# Mutating a minibinder against a DUF7723 protein

The target, a DUF7723 domain-containing protein from Fibrobacteraceae: MSEQQLNEIADKADMIIANYSFTVTDNGDVKILYLSNPEQACVLNKDGDMIKSSMCDAQLALVQAYYLKNKDLIGND

The starting minibinder, 71 residues long: KMSLRELLRILAGEPIRYSEKVVKKILEIAKELLGITDEEIRKFEEAFRNNPEKFGSVLIEFLIAKLNAAQ

Here is the predicted structure of the unmutated complex.
């Protein structure tokens, strides 16, 4: 992934915490990308359950916790 | 309805950069919870535009000051 592509993802993210970008899609799914190593990514549903992931279990648990803490601020309705 | 305690818990964590859409939602919540003025909202929006990563810290300092004054 190019530096330009990463900058665009970061600019459009709903939230960035600890270099993890979170982007909520129209259907409520959450695309999460680790900006320090973009091979590490996941998709959660609106409730925070993993749909798919290339993160290790510890990273996945961490980003799920970040999302659930913030879902009322960043999530759709 | 989000409580003030819940908002403070979220903002006190790791530094977070929110999108403009999310910042506007946070400021509407703060207006409802604390009755912050439209002038204060404009100042927080300007702070976000100037340095988005400082938005959370600026807002949390204000919220803490409001809570201390309420005692």
């Amino acid at each position: 992934m190019s530096e330009q592509q990463l900058n665009e993802i970061a600019d459009k993210a709903d939230m960035i915490i600890a270099n993890y970008s979170f982007t909520v899609t129209d259907n409520g799914d959450v695309k999460i990308l680790y900006l320090s190593n973009p091979e590490q990514a996941c998709v959660l549903n609106k409730d925070g359950d993993m749909i798919k992931s290339s993160m290790c279990d510890a990273q996945l648990a961490l980003v799920q916790a970040y999302y659930l803490k913030n879902k009322d601020l960043i999530g759709n309705d | 309805k989000m409580s003030l305690r819940e908002l403070l818990r979220i903002l006190a964590g790791e530094p977070i950069r929110y999108s403009e859409k999310v910042v506007k939602k946070i400021l509407e919540i703060a207006k409802e919870l604390l009755g912050i003025t439209d002038e204060e909202i404009r100042k927080f929006e300007e702070a976000f535009r100037n340095n988005p990563e400082k938005f959370g810290s600026v807002l949390i300092e204000f919220l803490i000051a409001k809570l201390n004054a309420a005692q």

The site has two parts. A target strand, Asp14 to Ile17, pairs with the binder's backbone at Arg17 and Ser19. Beside it, a helical stretch of the target presents Lys69, Asn70, Asp72, Leu73 and Ile74, mostly to the binder's first two helices.

All structures and effects on binding here are computed, not measured. Each variant is made from the current lead and compared with it.

## Arg9 to Gln and Ile16 to Phe

Mutating binder Arg9 to Gln and Ile16 to Phe decreases predicted affinity sharply. Originally, Arg9 touches target Lys69, and Ile16 rests on target Met15 and Ile17. The variant cannot be placed reliably on the target, so there are no new contacts to interpret, and neither mutation can be singled out.

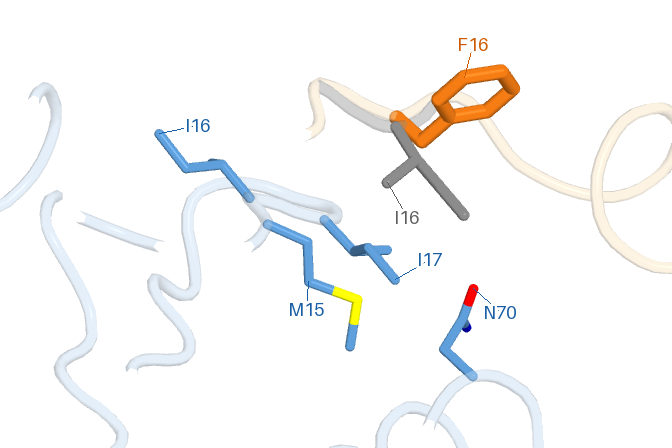
Binder Ile16 to Phe, with the old side chain gray, the new one orange, and target Met15, Ile16, Ile17 and Asn70 blue. These views use one predicted model apiece and draw its polar contacts as dashes; the description keeps to bonds found in a majority of the models.

## Arg9 to Gln and Ser19 to Asn

With Arg9 to Gln and Ser19 to Asn, predicted affinity is about unchanged. Gln9 lets go of target Lys69, while Asn19 keeps the backbone hydrogen bond to target Asp14 and adds another bond to it. Some packing on target Leu73 and Ile74 disappears, so gains and losses may cancel. The starting design remains the lead.

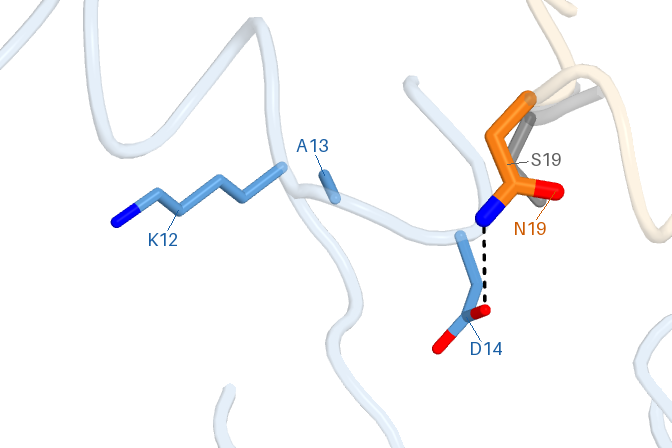
Binder Ser19 to Asn beside target Lys12, Ala13 and Asp14.

## Glu53 to Asp

Glu53 to Asp makes little difference to predicted affinity and is not kept. Neither acid, in the binder's fourth helix, makes lasting contact with the target.

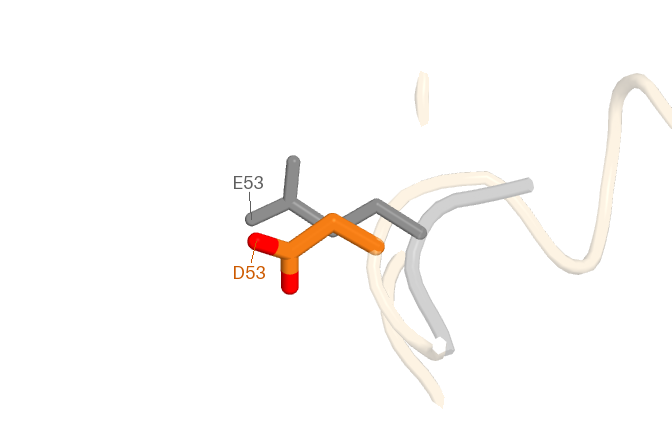
Binder Glu53 to Asp, with no target residue nearby.

## Glu14 to Pro

Predicted affinity increases when Glu14 becomes Pro, and this variant becomes the current lead. Both residues lie against target Ile17, so the contacts do not explain the gain. Proline may stiffen the loop leading into the binder's strand, and it probably suits a hydrophobic neighbour better than an acid does.

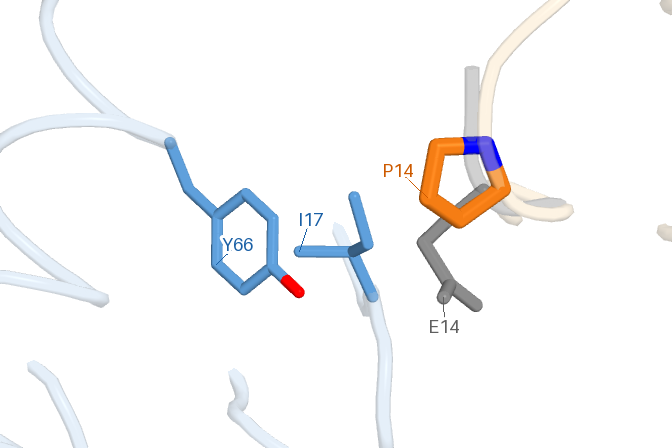
Binder Glu14 to Pro near target Ile17 and Tyr66.

## Lys25 to Arg

Changing Lys25 to Arg leaves predicted affinity about level. From the second helix, either residue hydrogen-bonds to the backbone of target Asp72 and forms a salt bridge with target Asp77. Arginine also bonds to the backbone of target Leu73 and shifts its packing to target Gly75, without evident benefit. The lead keeps lysine.

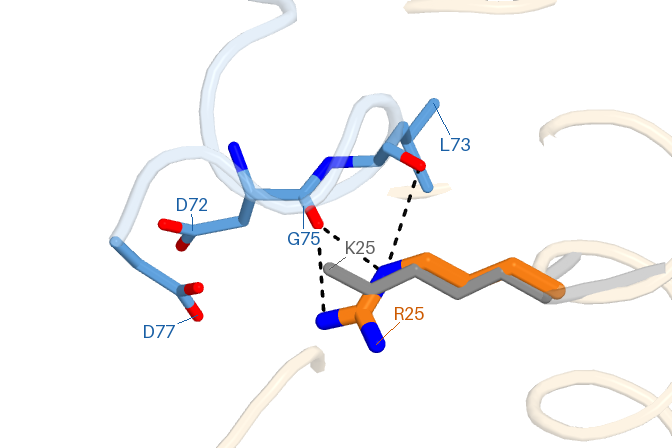
Binder Lys25 to Arg with target Asp72, Leu73, Gly75 and Asp77.

## Arg9 to Asp

Arg9 to Asp increases predicted affinity and is carried forward. In the first helix, arginine holds a positive charge near target Lys69, whereas aspartate forms a salt bridge with it. Turning repulsion into attraction is the likely reason for the gain. The glutamine tried earlier could only remove the repulsion.

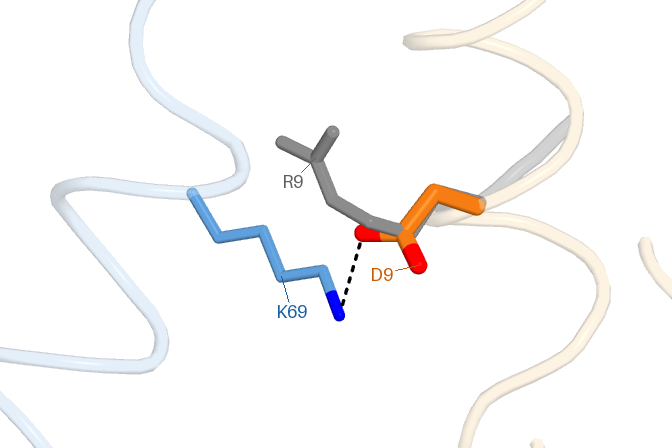
Binder Arg9 to Asp beside target Lys69.

## Ile16 to Thr and Ile26 to Ala

Together, Ile16 to Thr and Ile26 to Ala cause a large decrease in predicted affinity. Thr16 still meets target Met15 and Ile17, but brings a hydroxyl to a greasy surface. Ala26 hardly reaches target Leu73, which isoleucine covers, and binder Lys25 loses its salt bridge to target Asp77. Poorer hydrophobic packing at either position could be responsible.

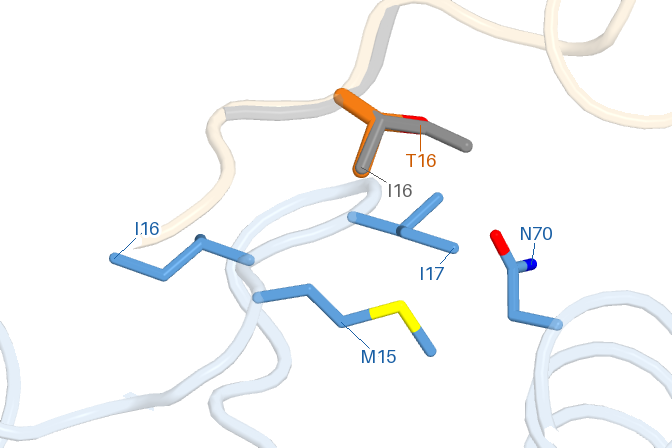
Binder Ile16 to Thr with target Met15, Ile16, Ile17 and Asn70.

## Met2 to Arg and Ile10 to Val

Predicted affinity decreases with Met2 to Arg and Ile10 to Val. Arg2 stays against target Leu73 and adds a salt bridge to target Asp72. Val10 keeps target Lys69 but loses Leu73. The new ion pair is evidently not enough, though which mutation does the harm is unresolved.

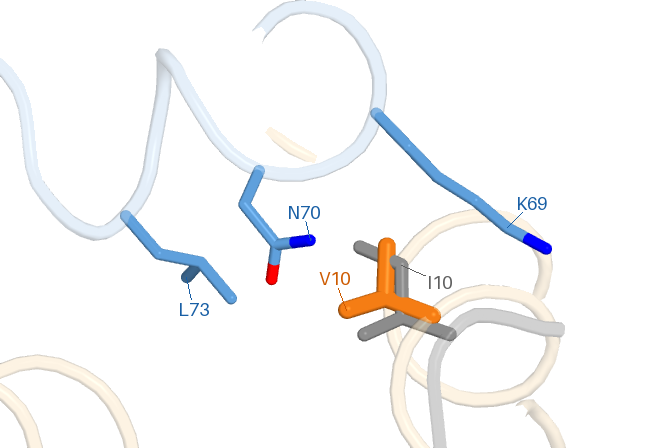
Binder Ile10 to Val near target Lys69, Asn70 and Leu73.

## Met2 to Trp and Tyr18 to Ile

Combining Met2 to Trp with Tyr18 to Ile decreases predicted affinity steeply, and no trustworthy bound arrangement emerges. In the lead, Met2 touches target Leu73, while Tyr18 spans the site, contacting target Met15 and Ile74 and hydrogen-bonding to Asn70. An isoleucine side chain cannot make that bond, but the bulky tryptophan might also be at fault.

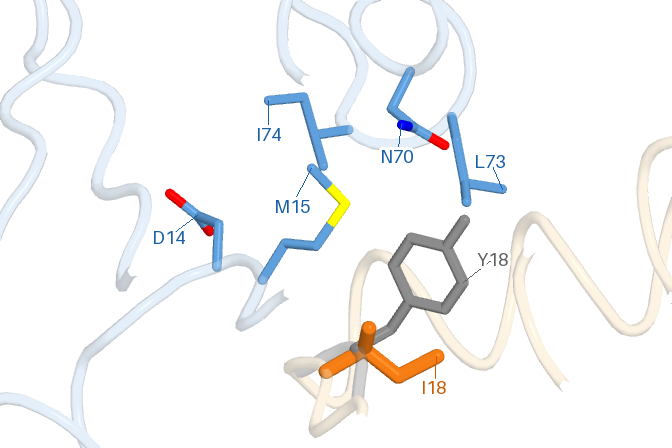
Binder Tyr18 to Ile among target Asp14, Met15, Asn70, Leu73 and Ile74.

## Pro15 to Ile and Arg17 to Phe

A large decrease in predicted affinity follows Pro15 to Ile and Arg17 to Phe. Position 15 only grazes the target either way. Phe17 preserves the strand pairing and packing with target Ile16, but loses arginine's hydrogen bond to the backbone of target Ala10. That loss, or a looser loop without proline, may contribute.

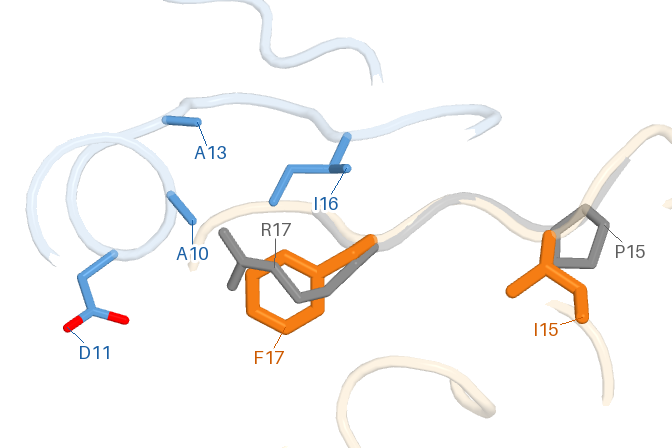
Binder Arg17 to Phe and Pro15 to Ile, with target Ala10, Asp11, Ala13 and Ile16.

## Pro15 to Asn

On its own, Pro15 to Asn decreases predicted affinity, so the lead retains proline. Both residues merely brush target Ile16, Ile17 and Ala18, and binder Asp9 even gains a backbone hydrogen bond to target Lys69. The contacts offer no explanation, though added loop flexibility is a possibility.

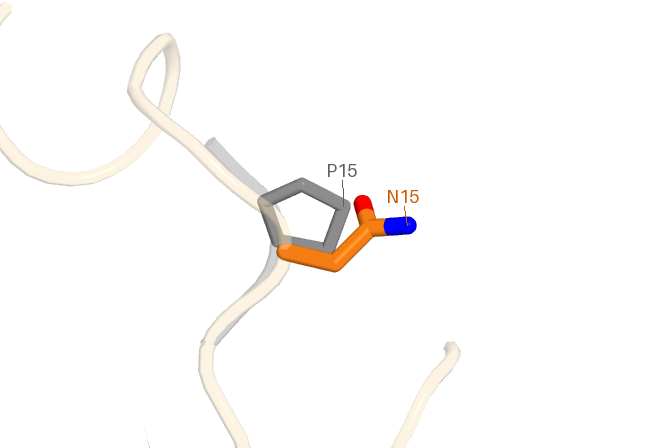
Binder Pro15 to Asn, with no target residue close enough to draw.

## Lys25 to Arg and Leu34 to Ala

Pairing Lys25 to Arg with Leu34 to Ala increases predicted affinity, and both join the current lead. Arg25 again bonds to the backbone of target Asp72 and Leu73 and lies against Gly75, here without lysine's salt bridge to Asp77. Binder Leu7 picks up target Leu73 as Val22 releases it. Position 34 has no persistent target contact before or after. Since arginine alone was neutral, the gain may involve an indirect effect of Ala34, or the Asp9 acquired since.

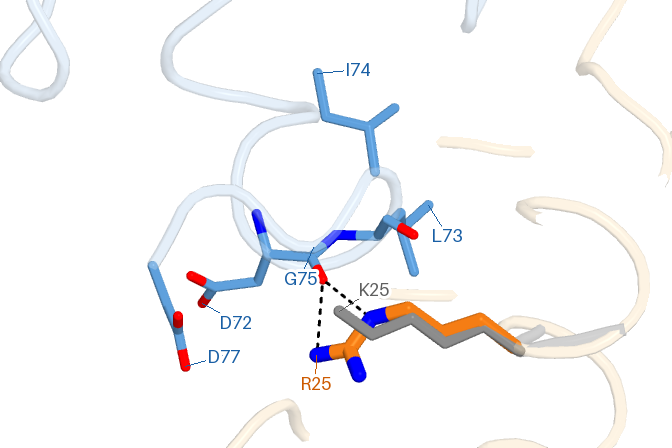
Binder Lys25 to Arg beside target Asp72, Leu73, Ile74, Gly75 and Asp77.

## Lys43 to Arg

Predicted affinity holds roughly steady after Lys43 to Arg, and the lead stands. This third-helix position stays off the interface. Binder Arg17 regains a bond to the backbone of target Ala10 that lapsed in the previous variant, suggesting that this bond alone counts for little.

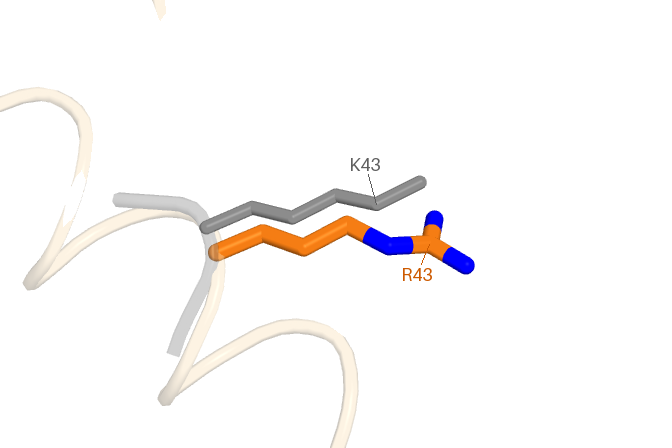
Binder Lys43 to Arg, with no target residue in range.

## Ile10 to Ala and Pro15 to Asn

Ile10 to Ala with Pro15 to Asn increases predicted affinity greatly, giving a new lead. Ala10 keeps target Lys69 and gives up Leu73, while Asn15 remains peripheral. Elsewhere, binder Pro14 gains a backbone hydrogen bond with target Ala18, Asp9 settles against target Lys69, and Ile29 reaches target Leu73. The binder's strand loses some side-chain packing.

Perhaps the small alanine lets the binder reseat and extend its strand pairing, which the valine variant did not do. Asn15 alone was harmful in an earlier lead, but Ala10 is untested alone, so the gain belongs to the pair.

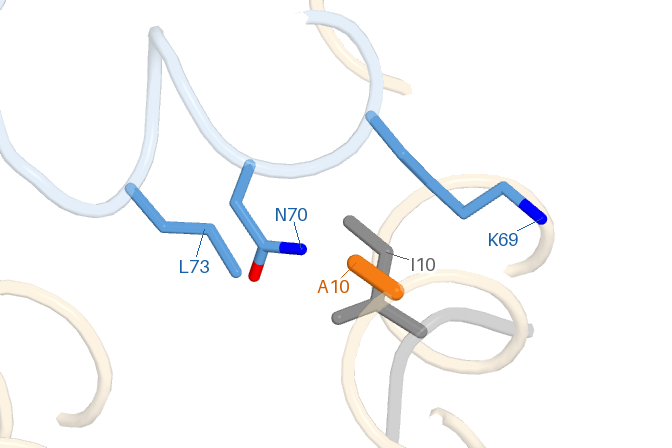
Binder Ile10 to Ala near target Lys69, Asn70 and Leu73.

## Glu6 to Asp and Ile16 to Thr

With Glu6 to Asp and Ile16 to Thr, predicted affinity decreases. Neither acid at position 6 engages the target consistently. Thr16 touches target Met15 as well as Ile17, but binder Pro14 loses its bond to target Ala18, and binder Asp9 and Ala10 no longer pack against target Lys69. The pair seems to undo part of the new seating.

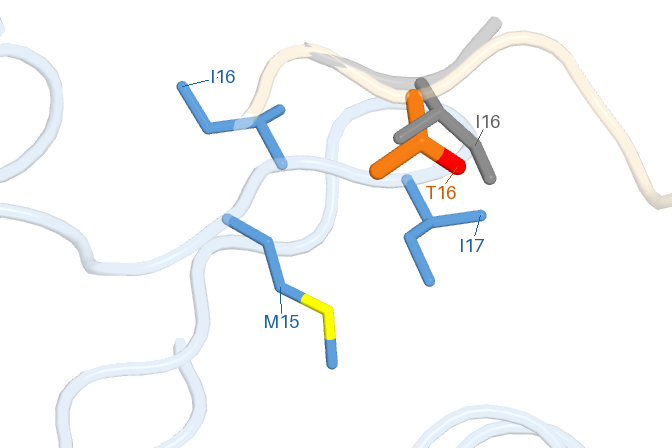
Binder Ile16 to Thr against target Met15, Ile16 and Ile17.

## Ile16 to Thr and Ile29 to Lys

Predicted affinity decreases strongly when Ile16 to Thr accompanies Ile29 to Lys. Thr16 again adds target Met15 while the bond to target Ala18 disappears. Lys29 scarcely meets target Leu73, which also loses binder Leu7 but gains binder Ala10. Placing a charge beside that leucine plausibly adds to the cost, although neither mutation is isolated.

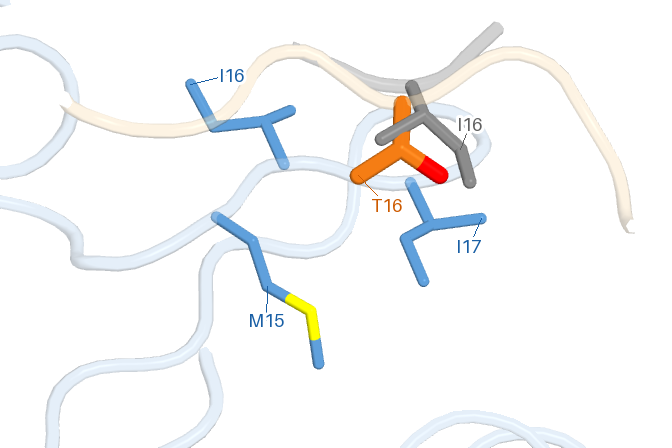
Binder Ile16 to Thr alongside target Met15, Ile16 and Ile17.

## Gly13 to Met

Gly13 to Met produces a large decrease in predicted affinity and is dropped. The loop glycine has no regular target contact, whereas methionine reaches target Ile17, Tyr66 and Lys69. However, Lys69 loses its salt bridge to binder Asp9 and its packing with binder Asp9 and Ala10. The added bulk probably displaces these interactions, or the loop may need glycine's backbone freedom.

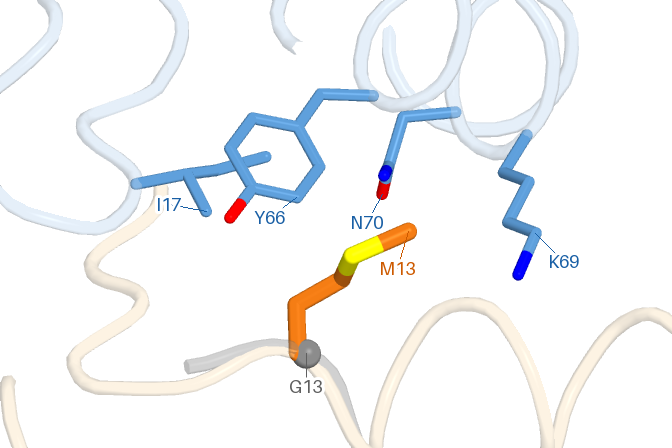
Binder Gly13 to Met among target Ile17, Tyr66, Lys69 and Asn70.

## The resulting design

The best design is the lead established by Ile10 to Ala and Pro15 to Asn. It also carries Arg9 to Asp, Glu14 to Pro, Lys25 to Arg and Leu34 to Ala. Its predicted affinity is far above that of the start, and its interface is modelled with confidence.

Its sequence: KMSLRELLDALAGPNIRYSEKVVKRILEIAKELAGITDEEIRKFEEAFRNNPEKFGSVLIEFLIAKLNAAQ

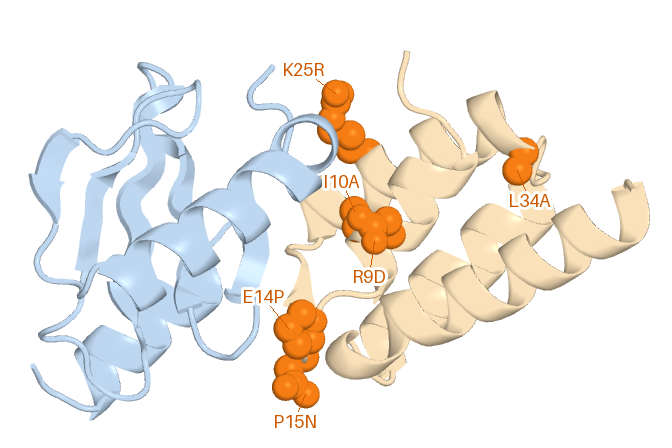
The whole final complex, with the target pale blue, the binder pale orange and the mutated side chains as orange spheres.

## What this target wants from a binder

Along the target's strand, the predictions favor backbone pairing: binder Pro14 with target Ala18, Arg17 with target Ile16, and Ser19 with target Asp14. They also favor keeping binder Ile16 against target Ile17, and Tyr18 between target Met15 and Asn70, although these two were only ever replaced in double mutants.

On the helical side, they favor an acid at binder position 9 facing target Lys69, and a small Ala10 in combination with Asn15. Hydrophobic binder residues Met2, Leu7, Ile26 and Ile29 surround target Leu73, and Val22 covers target Ile74. A basic residue at 25, adopted as arginine together with Ala34, bonds to the target's backbone and Asp77.

The predictions argue against a positive charge at position 9, bulk at 13 and, less directly, small or polar replacements for the isoleucines at 16, 26 and 29. An added contact is no guarantee of higher predicted affinity, especially when it displaces an existing one.